A nanobody against a DUF1330 protein from Gordonia

The target was a DUF1330 domain-containing protein from Gordonia sp., and the sequence used may represent a single domain of it.

Target sequence: MELCCLIWATQGNAEGATEYEDEVLALLPDYGGEVVARAIGPGLDDMPHETQFLRLPDQQSLDAYLGDPRRLELNDQREELIERTIVYPVRVTGHR

Starting nanobody (VHH): EVQLVESGGGLVQAGGSLRLSCVASGIDISRLWMAWYRQPPGNERDWVATIFGGSTDYADSVKGRFTVSRDNAKNTLYLQMNSLEPEDTATYYCWDYSSEIWGQGTLVTVSS

Folding the sequences together gives this model.
């Protein structure tokens, strides 16, 4: 299954938000997941700071990733650093 | 403040039906990827169903018996549960993948 994640950093926290995302995305391999692509931009106005395309094997792997205690331990940092997230299912193309 | 509040749980006999509701505030769920999960007593939370736009998906154990839907005017997610079995006994939670917010849950007990 494939996901698109759009992430907006709180004001002044672009670097901290990227570091938070580094930590949570590093957990994906433990669940058979991967970062297909990750774009980090300037985060101007309505544009997200990060656009990520993730792949996981199935719903059970996603559930385990979301419930990982290491992710849950970072909730206070997430609340400080992340203004908004949008997550939705996609189909990633550009097959080679 | 994003909040999700589940309701509609209760005691029901096997073969019965219940409709669960999840009222959202602080977000507009009309375009969000939303889910129902359940936690049986003494067990982990299990995925039940997802809805995104007009698309729905279900765990194999509930296919044909459960239907997820929403009412955008009421900002409410629903789970229609038919042909209930004792194995469906759990606390049911709604979930927003974008905000990563859980509700407090609503208990469903299915007696044999």
């Amino acid at each position: 299954m494939e996901l698109c994640c759009l992430i907006w950093a709180t004001q002044g926290n672009a670097e901290g938000a990227t570091e938070y995302e580094d930590e949570v995305l590093a957990l994906l391999p433990d669940y058979g997941g991967e970062v297909v692509a990750r774009a980090i931009g300037p985060g101007l106005d309505d544009m997200p700071h990060e656009t990520q395309f993730l792949r996981l094997p199935d719903q059970q792997s996603l559930d385990a990733y979301l419930g990982d205690p290491r992710r849950l331990e970072l909730n206070d940092q997430r609340e400080e650093l992340i203004e908004r997230t949008i997550v939705y299912p996609v189909r990633v193309t550009g097959h080679r | 403040e994003v909040q999700l509040v589940e309701s509609g749980g209760g005691l029901v006999q096997a073969g019965g039906s219940l409709r669960l509701s999840c009222v959202a505030s602080g977000i507009d769920i009309s375009r969000l990827w939303m889910a129902w999960y359940r936690q049986p007593p003494g067990n982990e939370r299990d995925w039940v169903a997802t809805i995104f736009g007009g698309s729905t998906d279900y765990a194999d154990s509930v296919k044909g018996r459960f239907t997820v839907s929403r009412d955008n005017a009421k900002n409410t997610l629903y789970l229609q549960m038919n042909s209930l079995e004792p194995e469906d006994t759990a606390t049911y939670y709604c979930w927003d993948y974008s905000s990563e917010i859980w509700g407090q849950g609503t208990l469903v007990t299915v007696s044999s």

The site combined helical residues of the target, including Gln59, Leu62, Asp63, Leu66 and Arg78, with a largely hydrophobic strand surface formed by Met1, Leu3 and Thr85 through Pro89. All structures and outcomes here came from computational prediction, and no affinity was measured. Residues are numbered sequentially along each chain, without an antibody numbering scheme.

In the starting binder, Trp33 of CDR1 and Phe52 of CDR2 lay against the strands. From the framework, Tyr37 hydrogen-bonded to target Gln59 and Asp63, and Trp47 rested against Gln59. In CDR3, Tyr97 and Glu100 engaged the helical side of the site, while Ser98 reached the backbone of a strand.

1. The first trial made the mutation S99N in CDR3, where Ser99 only grazed target Arg78. The variant ranked better than the start and became the best design so far. Asn99 made equally marginal contact with Arg78, so the contacts did not explain the gain.

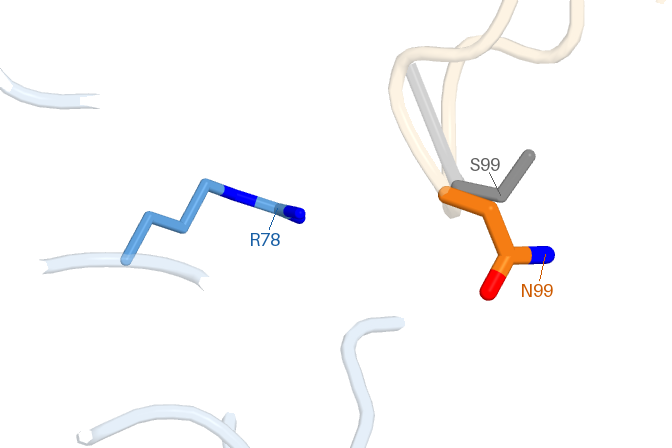
S99N beside target Arg78, with the old side chain in gray, the new one in orange and target residues in blue. The close-ups each come from a single predicted structure, whose polar contacts are dashed; the text goes by what most predictions agree on, which may be fewer bonds.

2. E100P replaced binder Glu100, which formed salt bridges with target Arg71 and Arg78 and also lay against the latter. Predicted binding was reduced, and the glutamate stayed. Pro100 still touched Arg78, and binder Tyr97 gained contact with target Val87, but the salt bridges were gone. The loss of charge pairing probably outweighed the added packing in this design.

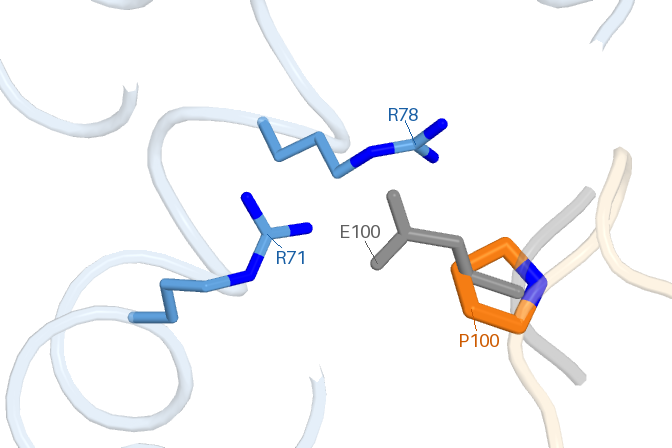
E100P with target Arg71 and Arg78.

3. W33M/G54S altered CDR1 and CDR2. Binder Trp33 spread across target Met1, Leu3, Leu62, Val87, Tyr88 and Pro89, whereas Gly54 had no consistent contact. The variant was expected to be a much weaker binder and was dropped. Met33 failed to reach Met1 and Leu62, and Ser54 remained off the target. New contacts from binder Trp95 to Leu66, and from binder Tyr97 to Leu62 and Val87, did not compensate. A flexible methionine was probably a poor substitute for the broad indole ring, although neither mutation was tested alone.

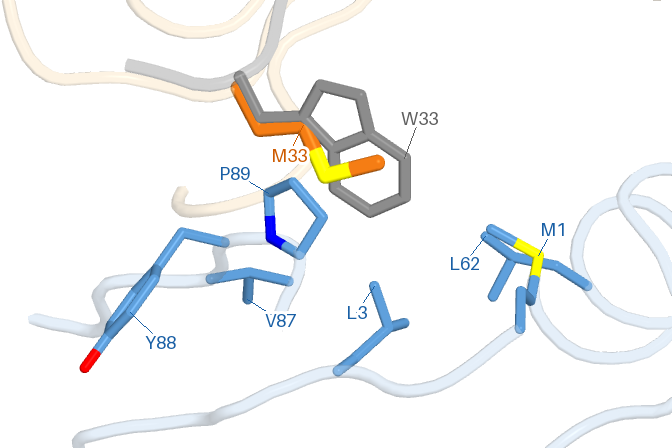
W33M among target Met1, Leu3, Leu62, Val87, Tyr88 and Pro89.

4. Y97G/S98Q changed neighboring CDR3 residues. Tyr97 hydrogen-bonded to target Gln59 and leaned on Leu66, while Ser98 touched target Ile86 and hydrogen-bonded to the Val87 backbone. The pair ranked far worse than the best design so far and was discarded. The binder could no longer be placed reliably on the target. Glycine removes the ring and loosens the backbone, which may have unsettled the loop, though the longer Gln98 could also have contributed.

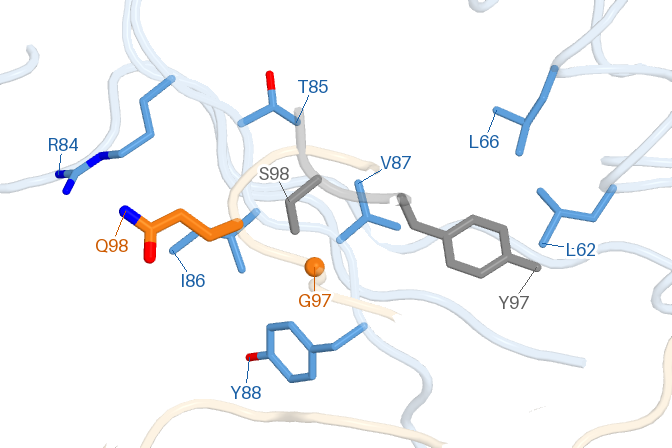
Y97G/S98Q with target Leu62, Leu66 and Arg84 through Tyr88.

5. In L32N/T50N, binder Leu32 of CDR1 had no regular partner on the target, and Thr50 of CDR2 only brushed target Gln59. Predicted binding was improved, and both mutations were carried forward. Asn32 stayed out of contact, but Asn50 formed a hydrogen bond to Gln59. Side-chain amides pair well because each can both donate and accept, making this bond the likeliest source of the gain, although an indirect effect of Asn32 was not excluded.

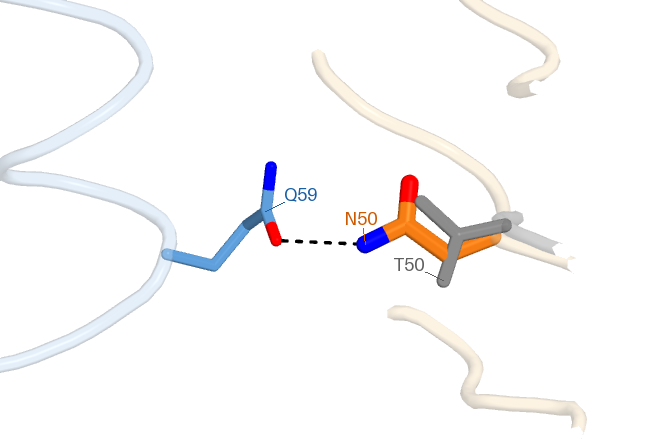
T50N beside target Gln59.

6. F52Y added a hydroxyl to binder Phe52, whose ring rested on target Tyr88 and Pro89. Predicted binding was essentially unchanged, so phenylalanine was retained. Tyr52 touched the same residues, suggesting that the ring did the same work and the hydroxyl found no useful partner.

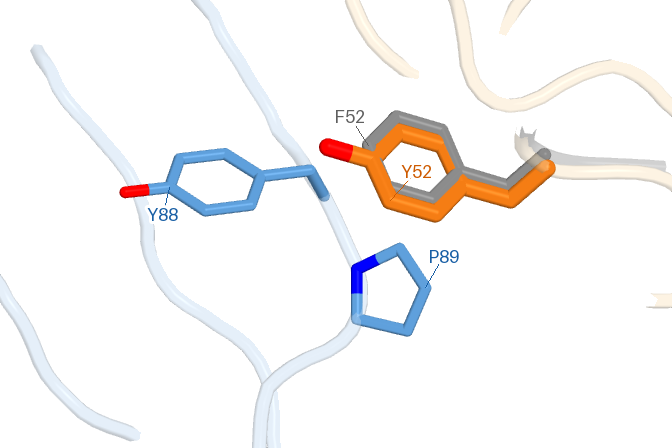
F52Y with target Tyr88 and Pro89.

7. F52M/E100Q removed both the ring lying against target Tyr88 and Pro89 and the charge paired with target Arg71 and Arg78. The variant ranked about level with the best design so far and was not adopted. Met52 touched only Pro89, Gln100 lay against Arg78 without salt bridges, and binder Tyr97 gained contact with target Val87. Neither the ring nor the charge appeared indispensable, though opposing effects of the two mutations could have cancelled.

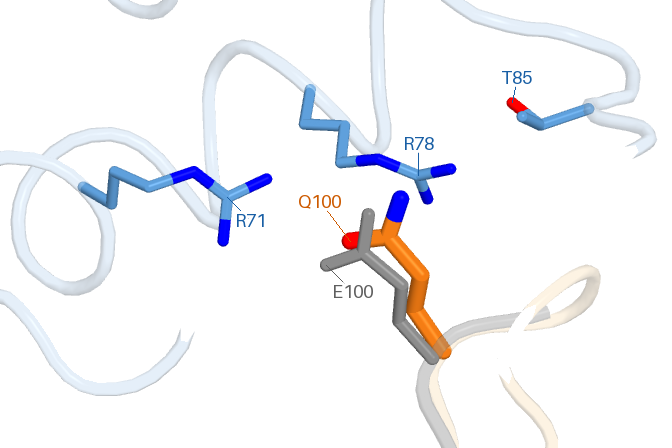
E100Q with target Arg71, Arg78 and Thr85.

8. F52I put a branched aliphatic side chain in place of the ring that met target Tyr88 and Pro89. The ranking stayed about the same, and Phe52 again remained. Ile52 kept the Pro89 contact and lost Tyr88. Nonpolar contact with the proline ring therefore seemed sufficient at this position.

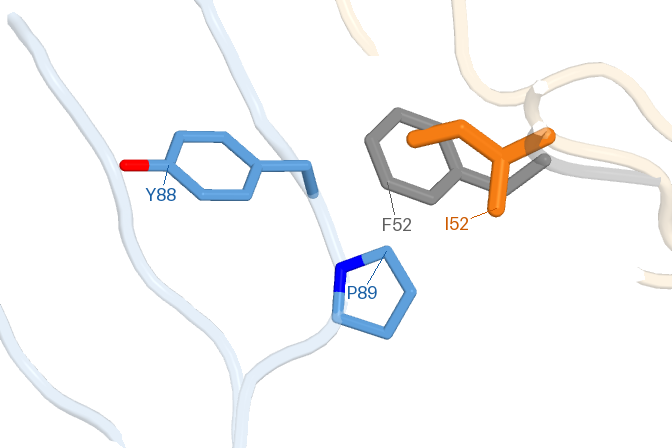
F52I beside target Tyr88 and Pro89.

9. G53L/E100P changed binder Gly53, a CDR2 residue without lasting target contact, and Glu100, still salt-bridged to target Arg71 and Arg78. This variant was expected to be a stronger binder and became the best design so far. Leu53 made no persistent contact, and Pro100 rested on Arg78 with the salt bridges lost. Elsewhere in the binder, Tyr97 gained target Val87 and Trp33 lost target Leu3. Pro100 had made the same contact when it ranked worse in trial 2, so its contacts did not explain the reversal. Leu53 may have helped by restricting the shape of CDR2, or the intervening L32N/T50N may have changed how proline was accommodated.

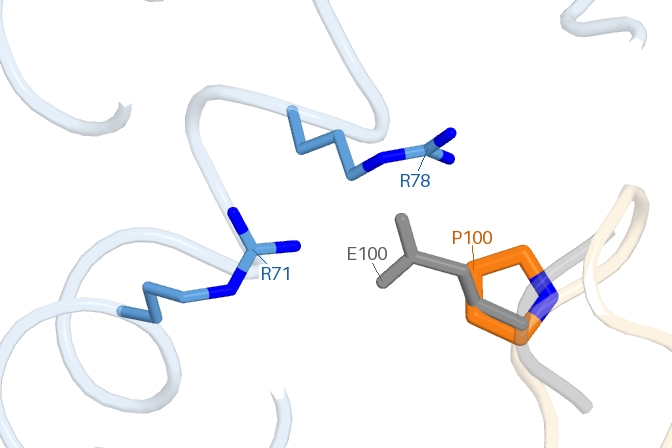
E100P shown against target Arg71 and Arg78.

10. W95Y/Y97Q exchanged two aromatic residues of CDR3. Trp95 skimmed target Leu66, while Tyr97 hydrogen-bonded to target Gln59 and now lay against both Leu66 and Val87. Predicted binding was greatly reduced, and neither mutation was kept. Gln97 preserved the hydrogen bond but lost the hydrophobic contacts, and Tyr95 had no stable partner. Binder Pro100 also left target Arg78, although Trp33 regained target Leu3. The hydrogen bond apparently needed a ring behind it, but the loss of Trp95 may have shared the blame.

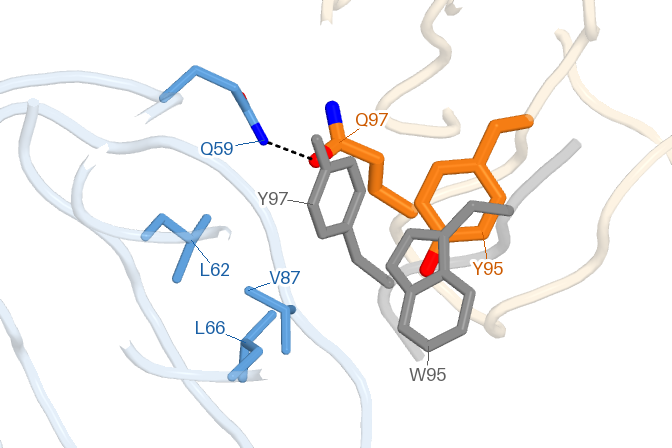
W95Y/Y97Q with target Gln59, Leu62, Leu66 and Val87.

11. N50R/Y97R replaced binder Asn50 and Tyr97, both hydrogen-bonded to target Gln59, with the tyrosine also covering Leu66 and Val87. The variant ranked far worse and was set aside. No dependable binding geometry emerged. Long, charged side chains plausibly crowded Gln59 and suited the nearby hydrophobic surface poorly, but their separate effects were unknown.

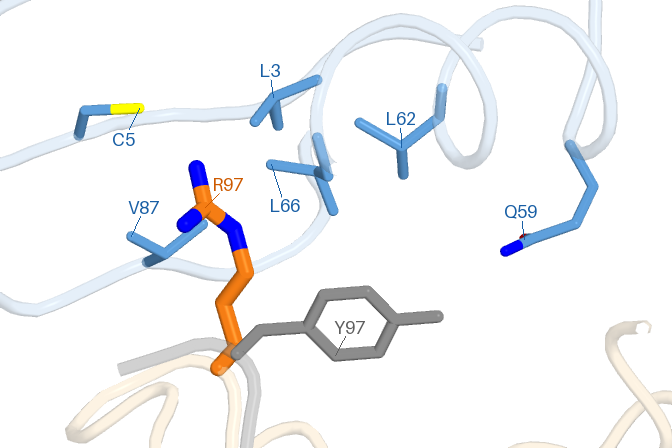
Y97R, with the variant laid onto the earlier design's pose, among target Leu3, Cys5, Gln59, Leu62, Leu66 and Val87.

12. N50T restored the original threonine where binder Asn50 hydrogen-bonded to target Gln59. A much weaker binder was predicted, so asparagine stayed. Thr50 made only glancing contact with Gln59, while binder Trp33 recovered target Leu3. This single mutation isolated position 50 and supported the inference from trial 5 that the amide reached a partner which the shorter threonine could not use.

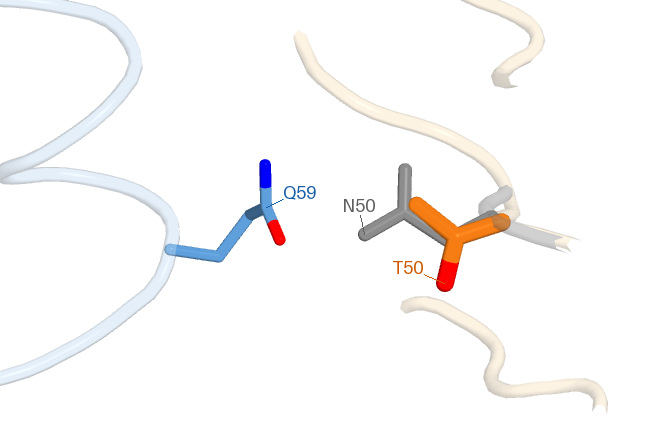
N50T beside target Gln59.

13. Y97F removed just the hydroxyl from binder Tyr97, which bonded to target Gln59 while the ring met Leu66 and Val87. The variant ranked worse, and tyrosine was retained. Phe97 kept the hydrophobic contacts but lost the hydrogen bond, and binder Trp33 again touched target Leu3. The hydroxyl thus seemed to contribute in its own right. The penalty was smaller than in the paired mutations that removed the ring, consistent with a role for both parts of the side chain.

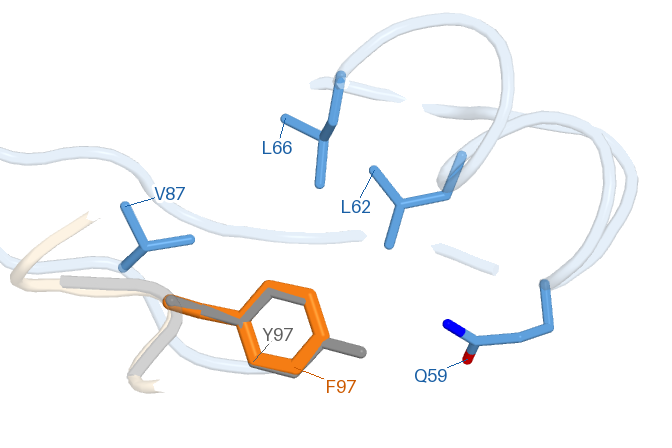
Y97F with target Gln59, Leu62, Leu66 and Val87.

14. F52K placed lysine where binder Phe52 sat against target Tyr88 and Pro89. Predicted binding was sharply reduced, and the mutation was rejected. Lys52 touched only Pro89. Elsewhere in the binder, Trp33 lost target Tyr88 and gained Leu3, Trp95 met target Leu66, and Tyr97 met target Leu62. Isoleucine and methionine at position 52 had also given up Tyr88 without evident cost, so the likelier causes were a charge on a nonpolar patch and the accompanying shift at Trp33.

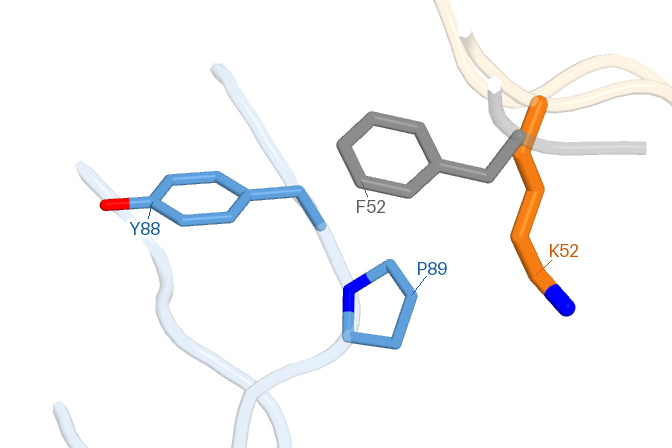
F52K with target Tyr88 and Pro89.

15. N50Y/S98N altered two hydrogen-bonding residues of the binder, Asn50 paired with target Gln59 and Ser98 with the backbone of target Val87. The variant ranked far worse and went no further. Tyr50 scarcely met Gln59, whereas Asn98 kept the backbone bond and added contacts with target Thr85 and Ile86. Binder Tyr97 lost Val87, and binder Trp33 regained Leu3. Given trial 12, losing the Asn50 bond was a likely cause, though Asn98 may also have displaced its neighbor.

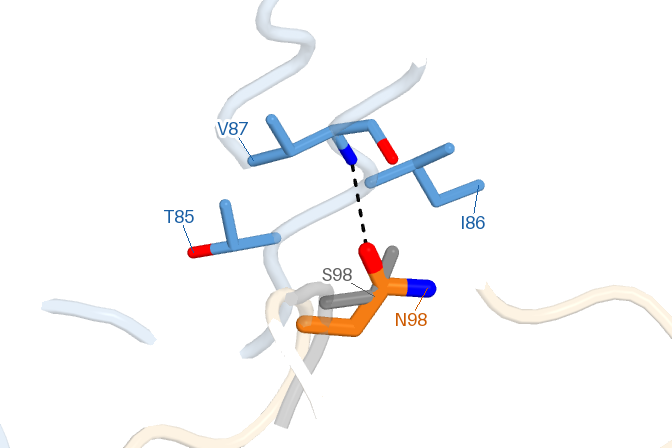
S98N with target Thr85, Ile86 and Val87.

16. Y97N/S98D replaced binder Tyr97, which linked target Gln59, Leu66 and Val87, and Ser98, which bonded to the Val87 backbone. The result was expected to be a far weaker binder, leaving the best design so far in place. Its position on the target was too uncertain to assign contacts. Asparagine lacks the reach and flat surface of tyrosine, and aspartate may have been costly to bury against the strand, so either could have been responsible.

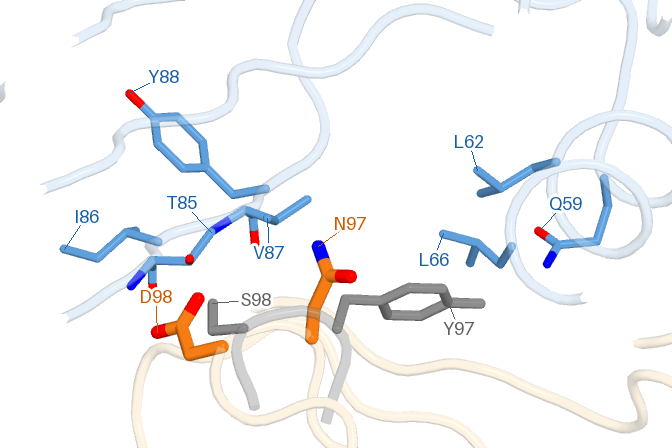
Y97N/S98D, laid onto the earlier design's pose, with target Gln59, Leu62, Leu66 and Thr85 through Tyr88.

17. W33V/S98N changed binder Trp33, then touching target Met1, Leu62, Val87, Tyr88 and Pro89, and binder Ser98, the partner of the Val87 backbone. Predicted binding was greatly reduced, and the pair was not kept. Modelling gave no trustworthy arrangement of the complex. Valine was probably too small to cover the surface under the indole, although Asn98 was never tested alone and could have added to the loss.

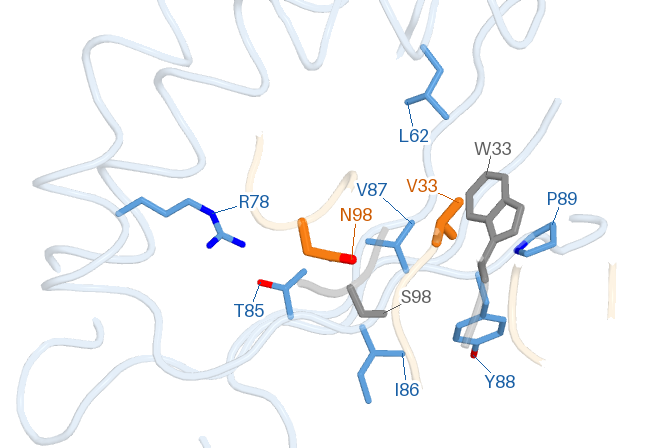
W33V/S98N, laid onto the earlier design's pose, with target Leu62, Arg78 and Thr85 through Pro89.

The best design overall came from trial 9. It carried L32N/T50N/G53L/S99N/E100P, ranked far better than the start, and had a confidently predicted interface.

Final sequence: EVQLVESGGGLVQAGGSLRLSCVASGIDISRNWMAWYRQPPGNERDWVANIFLGSTDYADSVKGRFTVSRDNAKNTLYLQMNSLEPEDTATYYCWDYSNPIWGQGTLVTVSS

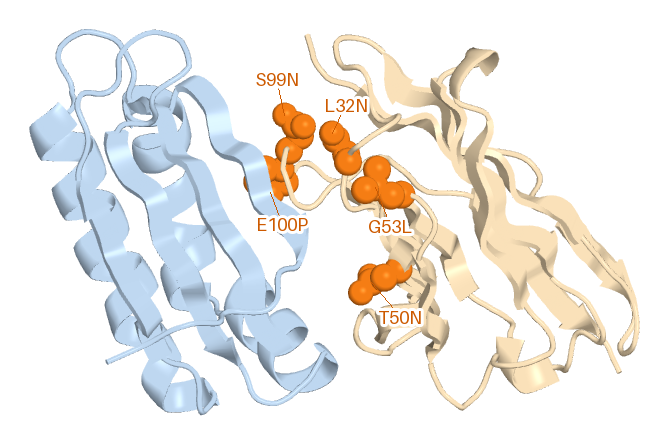
The whole final complex, with the target in pale blue, the binder in pale orange and side chains that differ from the start as orange spheres.

Against this target, the predictions favored aromatic cover for the hydrophobic surface together with hydrogen bonds to Gln59. Binder Trp33 spanned target Met1, Leu62 and Val87 through Pro89, while binder Tyr97 offered its ring to Leu66 and Val87 and its hydroxyl to Gln59. Binder position 50 did best with a compact amide that also reached Gln59. Position 52 accepted aromatic or other hydrophobic side chains against target Pro89, and the small Ser98 held the Val87 backbone. Framework Tyr37 and Trp47 met target Asp63 and Gln59, respectively, but were never varied. Salt bridges from position 100 were dispensable in some combinations, and the contributions of Asn32, Leu53 and Asn99 remained unexplained.

The predictions disfavored lysine at binder position 52 and the loss of the hydrogen bond from either Asn50 or Tyr97. They also went strongly against every variant that shrank Trp33, removed the ring at position 97 or enlarged Ser98, although that evidence came only from paired mutations.